# A minibinder against a fungal NTF2-related export protein

The target is an NTF2-related export protein from Mucoromycota, possibly a single domain of it. The site combines aromatic side chains from its strands with the edge of a helix and several loops, bordered by arginines and asparagines.

Target sequence: MDPVGIAEKSTEQFVQFFYGSYDKQRNALGNLYRDSSAILWNGNAFSGAQQYSEFLGRLPVSHHEIDVYDCHPITAMTNTQGATGILINVTGTVKYGDHPNKRTFSQTFILAPDEIQAGNYYVQSDNFRFV

Starting binder, 64 residues: QRVRGDRVVDLDNPAEVDNYLDQLLISYKYTGNPKYLRDIELVRDAAAGSPEIQRMVREVLAQL

Here is the predicted structure of the unmutated complex.
């Protein structure tokens, strides 16, 4: 499978897991991040998995609906096993708790391939913004 | 009339203002970052002549 096809398949799996877990088992999201991960949430910077997981735990129960996502490989981020980084852009809506409003969001991820476990990725960069 | 805070919003579009204030509310409530309160106040001040927007702002501030 070519790098574009691999990125598309990996992205489909990631997006389904990320938002599914966000809505249903949010404490699992921290495992996707590293201490080095760069995270912005509506302009607020968070450093690493623990700080961000604690913040996410304070947010009300969520329901995400994904409208569209795109991805493509980042060949400059190729590991020793030939796996590339992946740039992902997501647009959708999120609803929190009992508030009736759906909030449109844009979210960008950079996934980096793990240098040790082939086929594994982690979130190097995450930028979430209401729009 | 447009105002620039956390993002640009068109004060002549009440549905857009309502959505924006709601985004600022949840962001302030769960981050504690005072920049969001300042942005709510920026809307209030920029739209002093709009009773509809003033009502929206009062409703949002009442939830803090």

The binder lays its first helix across this site, with I26, S27, Y30 and T31 facing a largely hydrophobic patch that includes target W41, F55, L59, P60, Y96 and F130. All structures and outcomes here are computational estimates, not measurements. Each mutant is made from, and compared with, the best design so far, called the reference.

## The hydrophobic patch and the binder's loops

The first mutant, N13→D, leaves predicted affinity about the same. Neither side chain makes a lasting contact with the target from this binder loop, so the starting design remains the reference.

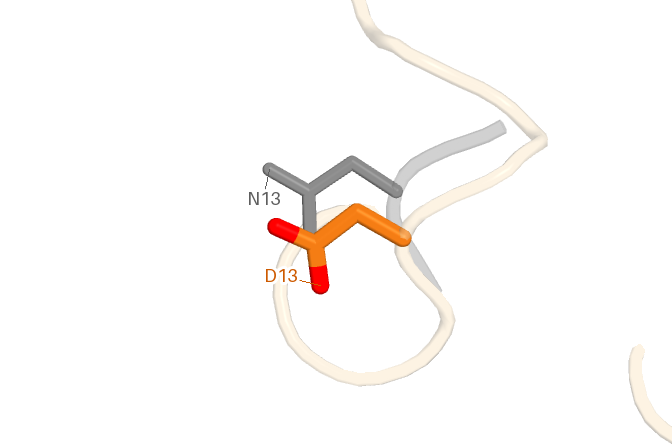
Binder N13→D, with the old side chain gray and the new one orange; target residues, blue in close-ups, are too distant to appear here. These views use one predicted model apiece and draw its polar contacts as dashes; a bond that most other predictions lack is treated as absent in the text.

With Y30→E, predicted binding is weaker. The tyrosine on helix 1 rests against target R58, L59 and P60, whereas the glutamate mutant cannot be placed reliably. A charged carboxylate is probably a poor substitute for a ring on this mostly nonpolar surface, even with an arginine nearby.

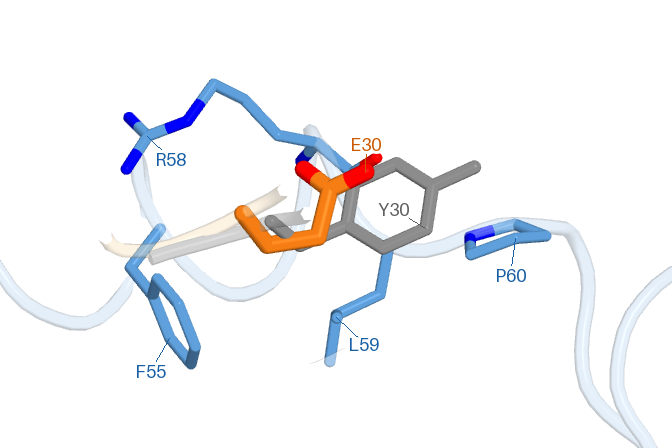
Binder Y30→E beside target F55, R58, L59 and P60.

The combination of D6→R, T31→Y and Y36→N underperforms in silico. In the reference, binder D6 pairs with target R129, T31 sits against target W41, N44 and F55, and Y36 hydrogen-bonds to target N42 and N44. The mutant's position is uncertain. Charge repulsion at 6 and crowding at 31 are both plausible, but their effects cannot be separated.

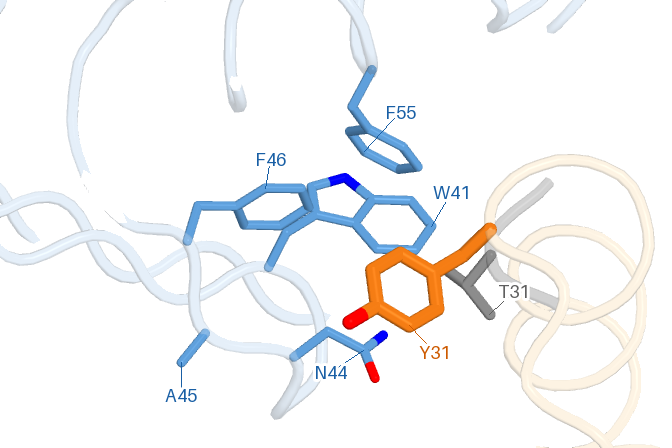
Binder T31→Y among target W41, N44, F46 and F55.

Y30→F makes no appreciable difference to predicted binding. The phenylalanine keeps target L59 and P60 and exchanges R58 for W41 and Y96, while binder R7 loses touch with target V131. The hydroxyl appears dispensable, but the reference keeps its tyrosine.

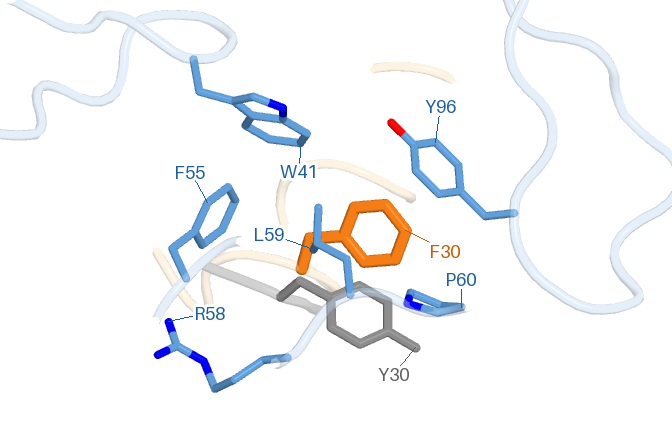
Binder Y30→F with target W41, R58, L59, P60 and Y96.

Predicted affinity falls with D6→W. The mutation removes the loop's salt bridge to target R129, and no dependable binding arrangement emerges. Losing the charge may be responsible, though the bulk of the indole could also matter.

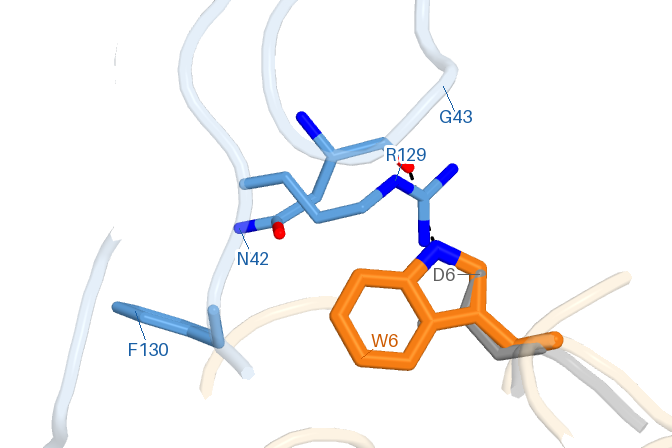
Binder D6→W near target N42, G43, R129 and F130.

With I26→F, predicted affinity rises. The isoleucine touches target Y96, R103 and F130; the phenylalanine keeps these and also reaches W41, L59 and P60. The larger ring seems to fill the hydrophobic patch more completely, outweighing a lost hydrogen bond between binder D22 and target N101. This mutant becomes the reference.

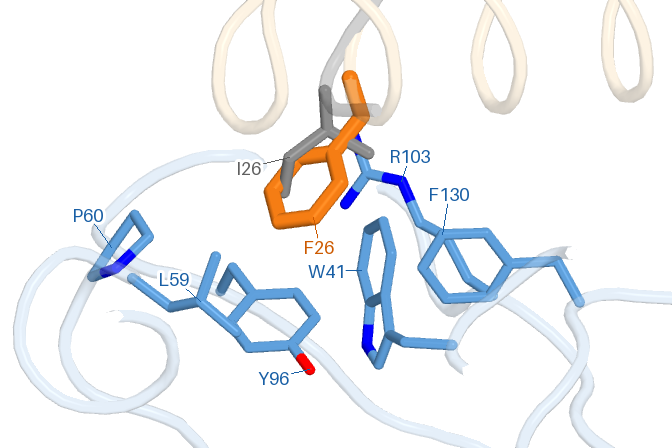
Binder I26→F among target W41, L59, P60, Y96, R103 and F130.

One helical turn along, Y30→L underperforms in silico. Leucine retains target R58 and L59 and picks up W41 and F55, but gives up P60. Since phenylalanine is tolerated here, the position may prefer a flat ring against the proline, with hydrophobicity alone being insufficient.

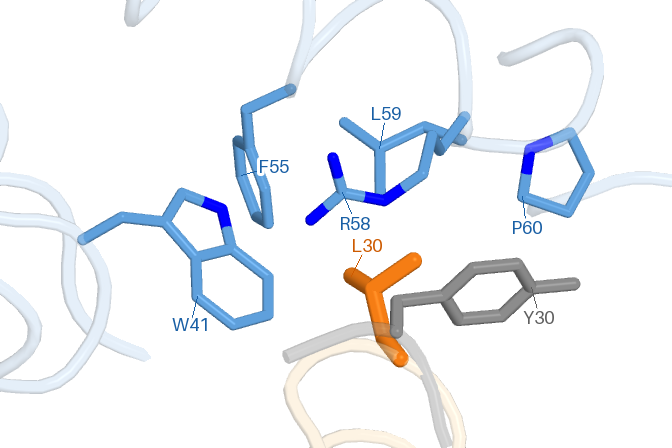
Binder Y30→L beside target W41, F55, R58, L59 and P60.

## Helix 2 and the polar margins

On its own, Y36→N leaves predicted affinity essentially unchanged. The tyrosine on helix 2 hydrogen-bonds to target N44 and the backbone of N42, while asparagine finds no steady partner. Backbone-mediated hydrogen bonds from binder D6 to target R129 and from binder K35 to target G43 also disappear. This tolerance suggests that the earlier triple mutant suffers mainly from its changes at 6, 31 or both.

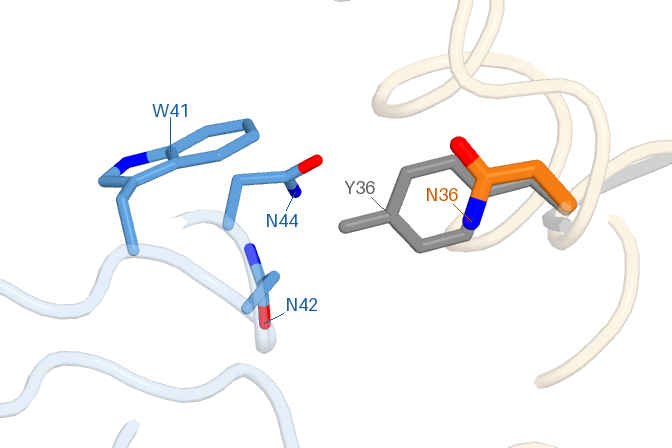
Binder Y36→N near target W41, N42 and N44.

Y36→S is likewise neutral in silico. Serine gives up the same hydrogen bonds, and binder S27 also comes away from target W41. Polar contacts at an edge may be worth little because water can replace them. Neither mutation at 36 is kept.

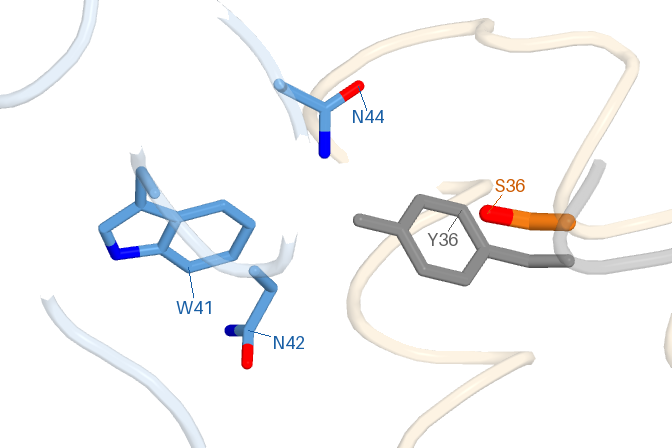
Binder Y36→S near target W41, N42 and N44.

Together, N13→D, Q23→D and Y36→F make predicted binding stronger, and all three enter the reference. Binder D13 remains off the interface. D23 trades the glutamine's hydrogen bond to the target V131 backbone for a salt bridge with R103, still touching F130. F36 rests on target N42 without the tyrosine's hydrogen bonds, and binder K35 loses its bond to target G43. The new salt bridge is an attractive explanation, but Q23→D is never tested alone.

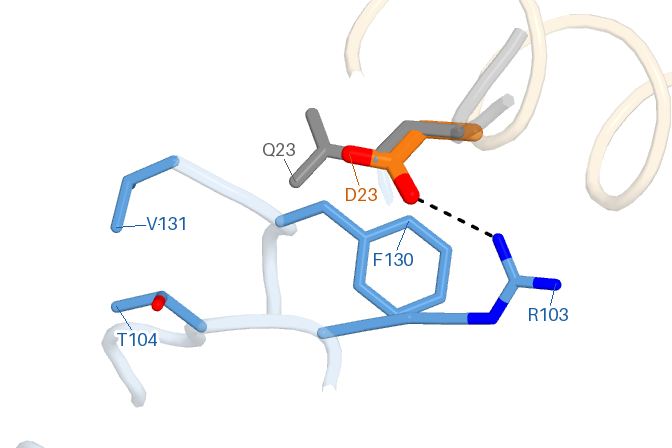
Binder Q23→D beside target R103, F130 and V131.

Predicted affinity decreases when D23→N, Y30→R and F36→L are combined. The salt bridge to target R103 becomes a hydrogen bond, binder R30 keeps target L59 and P60 but loses R58, and binder L36 makes no lasting contact. Binder R7 and K35 also shed contacts, although N19 gains a hydrogen bond to the target V131 backbone. The missing charge at 23 and the missing ring at 30 could each contribute.

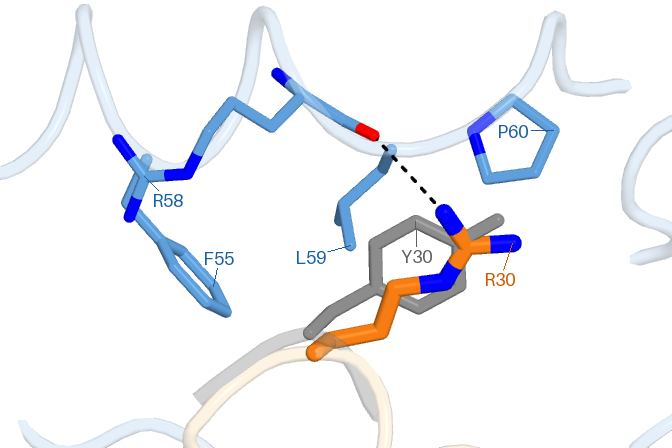
Binder Y30→R beside target F55, R58, L59 and P60.

## Around the target's D98–N101 loop

D22→W outperforms the reference in silico and is carried forward. The aspartate forms a salt bridge and a hydrogen bond with target R103, whereas tryptophan lies against H99 and P100 in the adjoining loop. Histidine and proline both offer good surfaces for an indole, and binder D23 remains to pair with the arginine, which may explain why the trade pays. Target R103 now touches binder N19 instead of F26 and lies near the like-charged binder R7. Binder K35 leaves target G43.

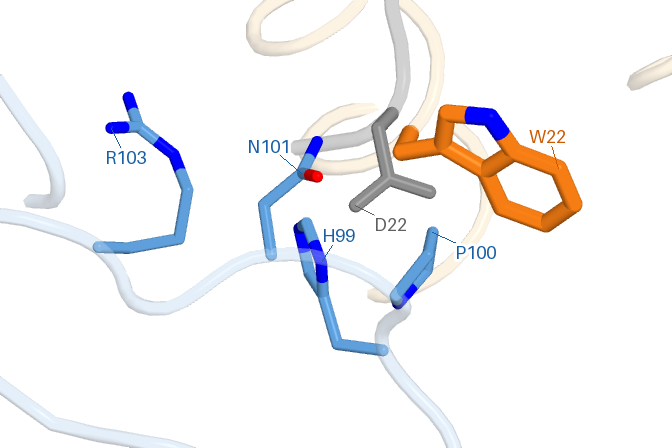
Binder D22→W with target H99, P100, N101 and R103.

With D6→L, D18→N and N33→F, predicted affinity falls sharply. Binder L6 only grazes target R129, ending the salt bridge, and N18 scarcely reaches target N101, to which the aspartate hydrogen-bonds. F33 leans on target N44 in place of a hydrogen bond, while binder T31 loses that residue. A restored bond from binder K35 to target G43 does not compensate. The cost may reflect several polar anchors going at once, and cannot be assigned to any one.

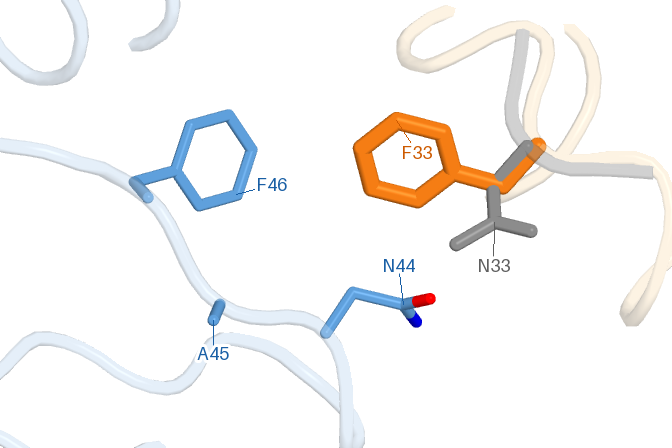
Binder N33→F near target N44, A45 and F46.

Predicted binding is weaker for K29→Q. The lysine on helix 1 forms a salt bridge with target D98, and neutral glutamine holds no steady contact. Other contacts shift, with target R103 moving from binder R7 and N19 back to F26, but the lost charge pair is the simplest interpretation.

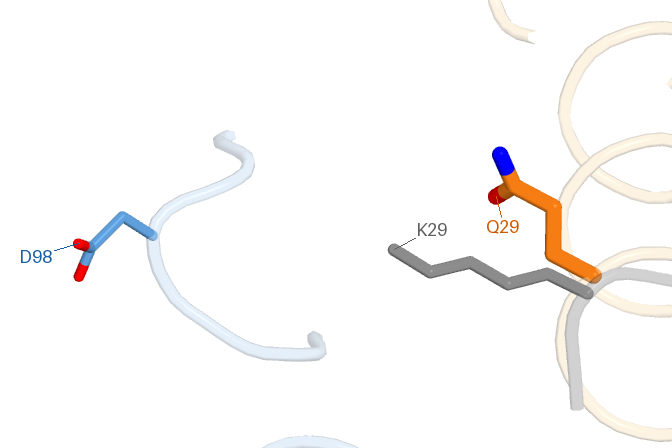
Binder K29→Q opposite target D98.

N19→D has little effect on predicted affinity and is not retained. Aspartate preserves the hydrogen bond to target N101 and the packing against R103, and adds a salt bridge to that arginine. The contacts alone do not explain the lack of gain; perhaps binder D23 already satisfies the charge.

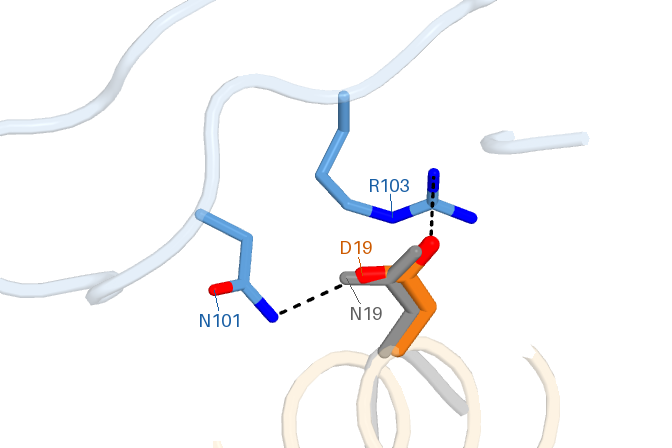
Binder N19→D beside target N101 and R103.

The mutant carrying D18→N, N19→S and W22→L underperforms in silico. Binder positions 18 and 19 both lose their hydrogen bonds to target N101, and serine only brushes target R103. Leucine reaches target P100 but not H99. The hold on this loop seems to loosen generally, with no single mutation isolated as the cause.

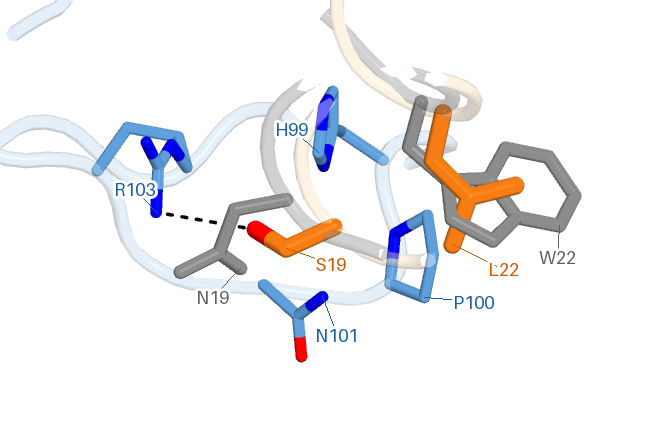
Binder W22→L and N19→S with target H99, P100, N101 and R103.

Predicted binding holds level with D18→E, N19→V and Y30→F, so the reference stands. The hydrogen bonds to target N101 vanish again, but valine still lies against target R103. Binder F30 keeps target R58, L59 and P60, and touches D98 where tyrosine donates a hydrogen bond. The N101 bonds therefore look dispensable here, which hints that lost packing matters more in the preceding mutant.

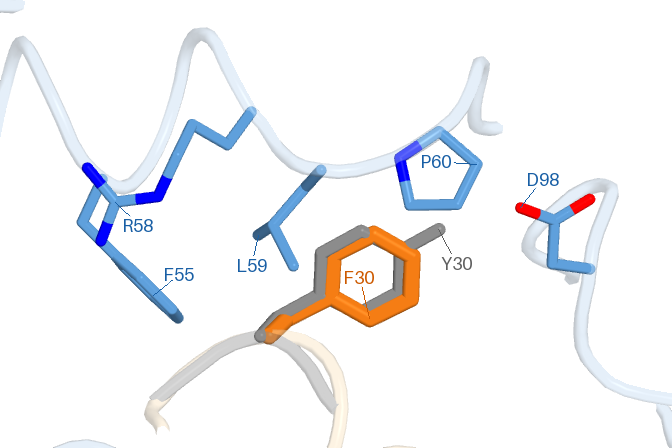
Binder Y30→F beside target R58, L59, P60 and D98.

## The surface around target F130

For R7→Y, predicted affinity decreases. The binder's loop arginine sits close to target R103, and tyrosine replaces that apparent repulsion with a hydrogen bond. This looks favorable locally, so the contacts do not account for the result.

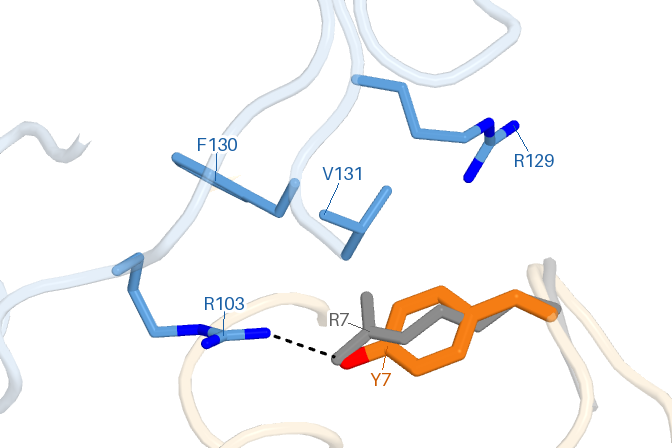
Binder R7→Y near target R103, R129, F130 and V131.

F26→V makes predicted binding far weaker. The phenylalanine spans target W41, L59, P60, Y96, D98, H99 and F130, while valine reaches only H99. Binder F36 also parts from target N42. The short side chain probably leaves the center of the interface unfilled, consistent with isoleucine also trailing phenylalanine.

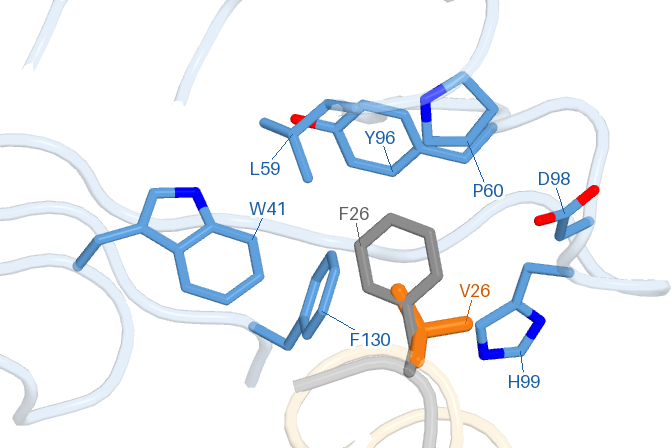
Binder F26→V among target W41, L59, P60, Y96, H99 and F130.

## The interface as a whole

The best design is the reference established by D22→W. It carries N13→D, D22→W, Q23→D, I26→F and Y36→F, its predicted binding is far stronger than that of the starting design, and its interface is modelled with confidence.

Final binder: QRVRGDRVVDLDDPAEVDNYLWDLLFSYKYTGNPKFLRDIELVRDAAAGSPEIQRMVREVLAQL

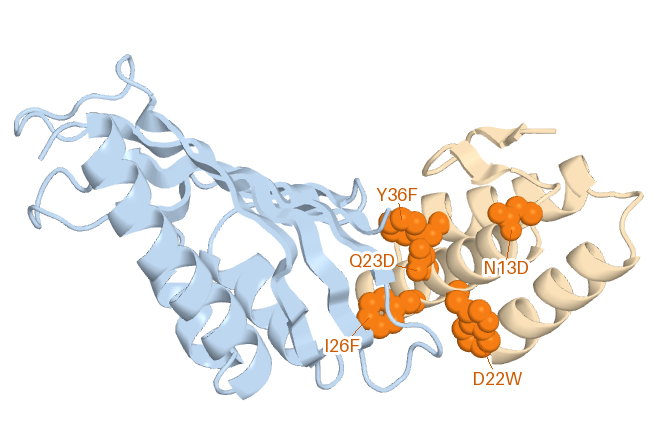
The final complex, with the target pale blue, the binder pale orange and side chains that differ from the start as orange spheres.

The predictions favor a binder that presents a row of aromatic side chains along helix 1. Position 26 has the clearest preference, with phenylalanine filling the patch around target W41, Y96 and F130. Tryptophan at 22 covers target H99 and P100, and either tyrosine or phenylalanine at 30 suits target L59 and P60.

Around that row, they favor complementary charges: lysine at 29 for target D98, aspartate at 6 for target R129 and, on the evidence of combined mutations only, aspartate at 23 for target R103. Binder T31 and N33 are sensible to keep near target N44, though neither is tested alone, and R7 is preferred to tyrosine for reasons that remain unclear. Binder positions 13 and 36 are tolerant, and 18 and 19 accept some changes.

The changes to avoid are smaller aliphatic residues at 26, nonaromatic residues at 30, and replacements that break the charge pairs at 6 or 29. An extra hydrogen bond or salt bridge at the margin does not by itself raise predicted affinity.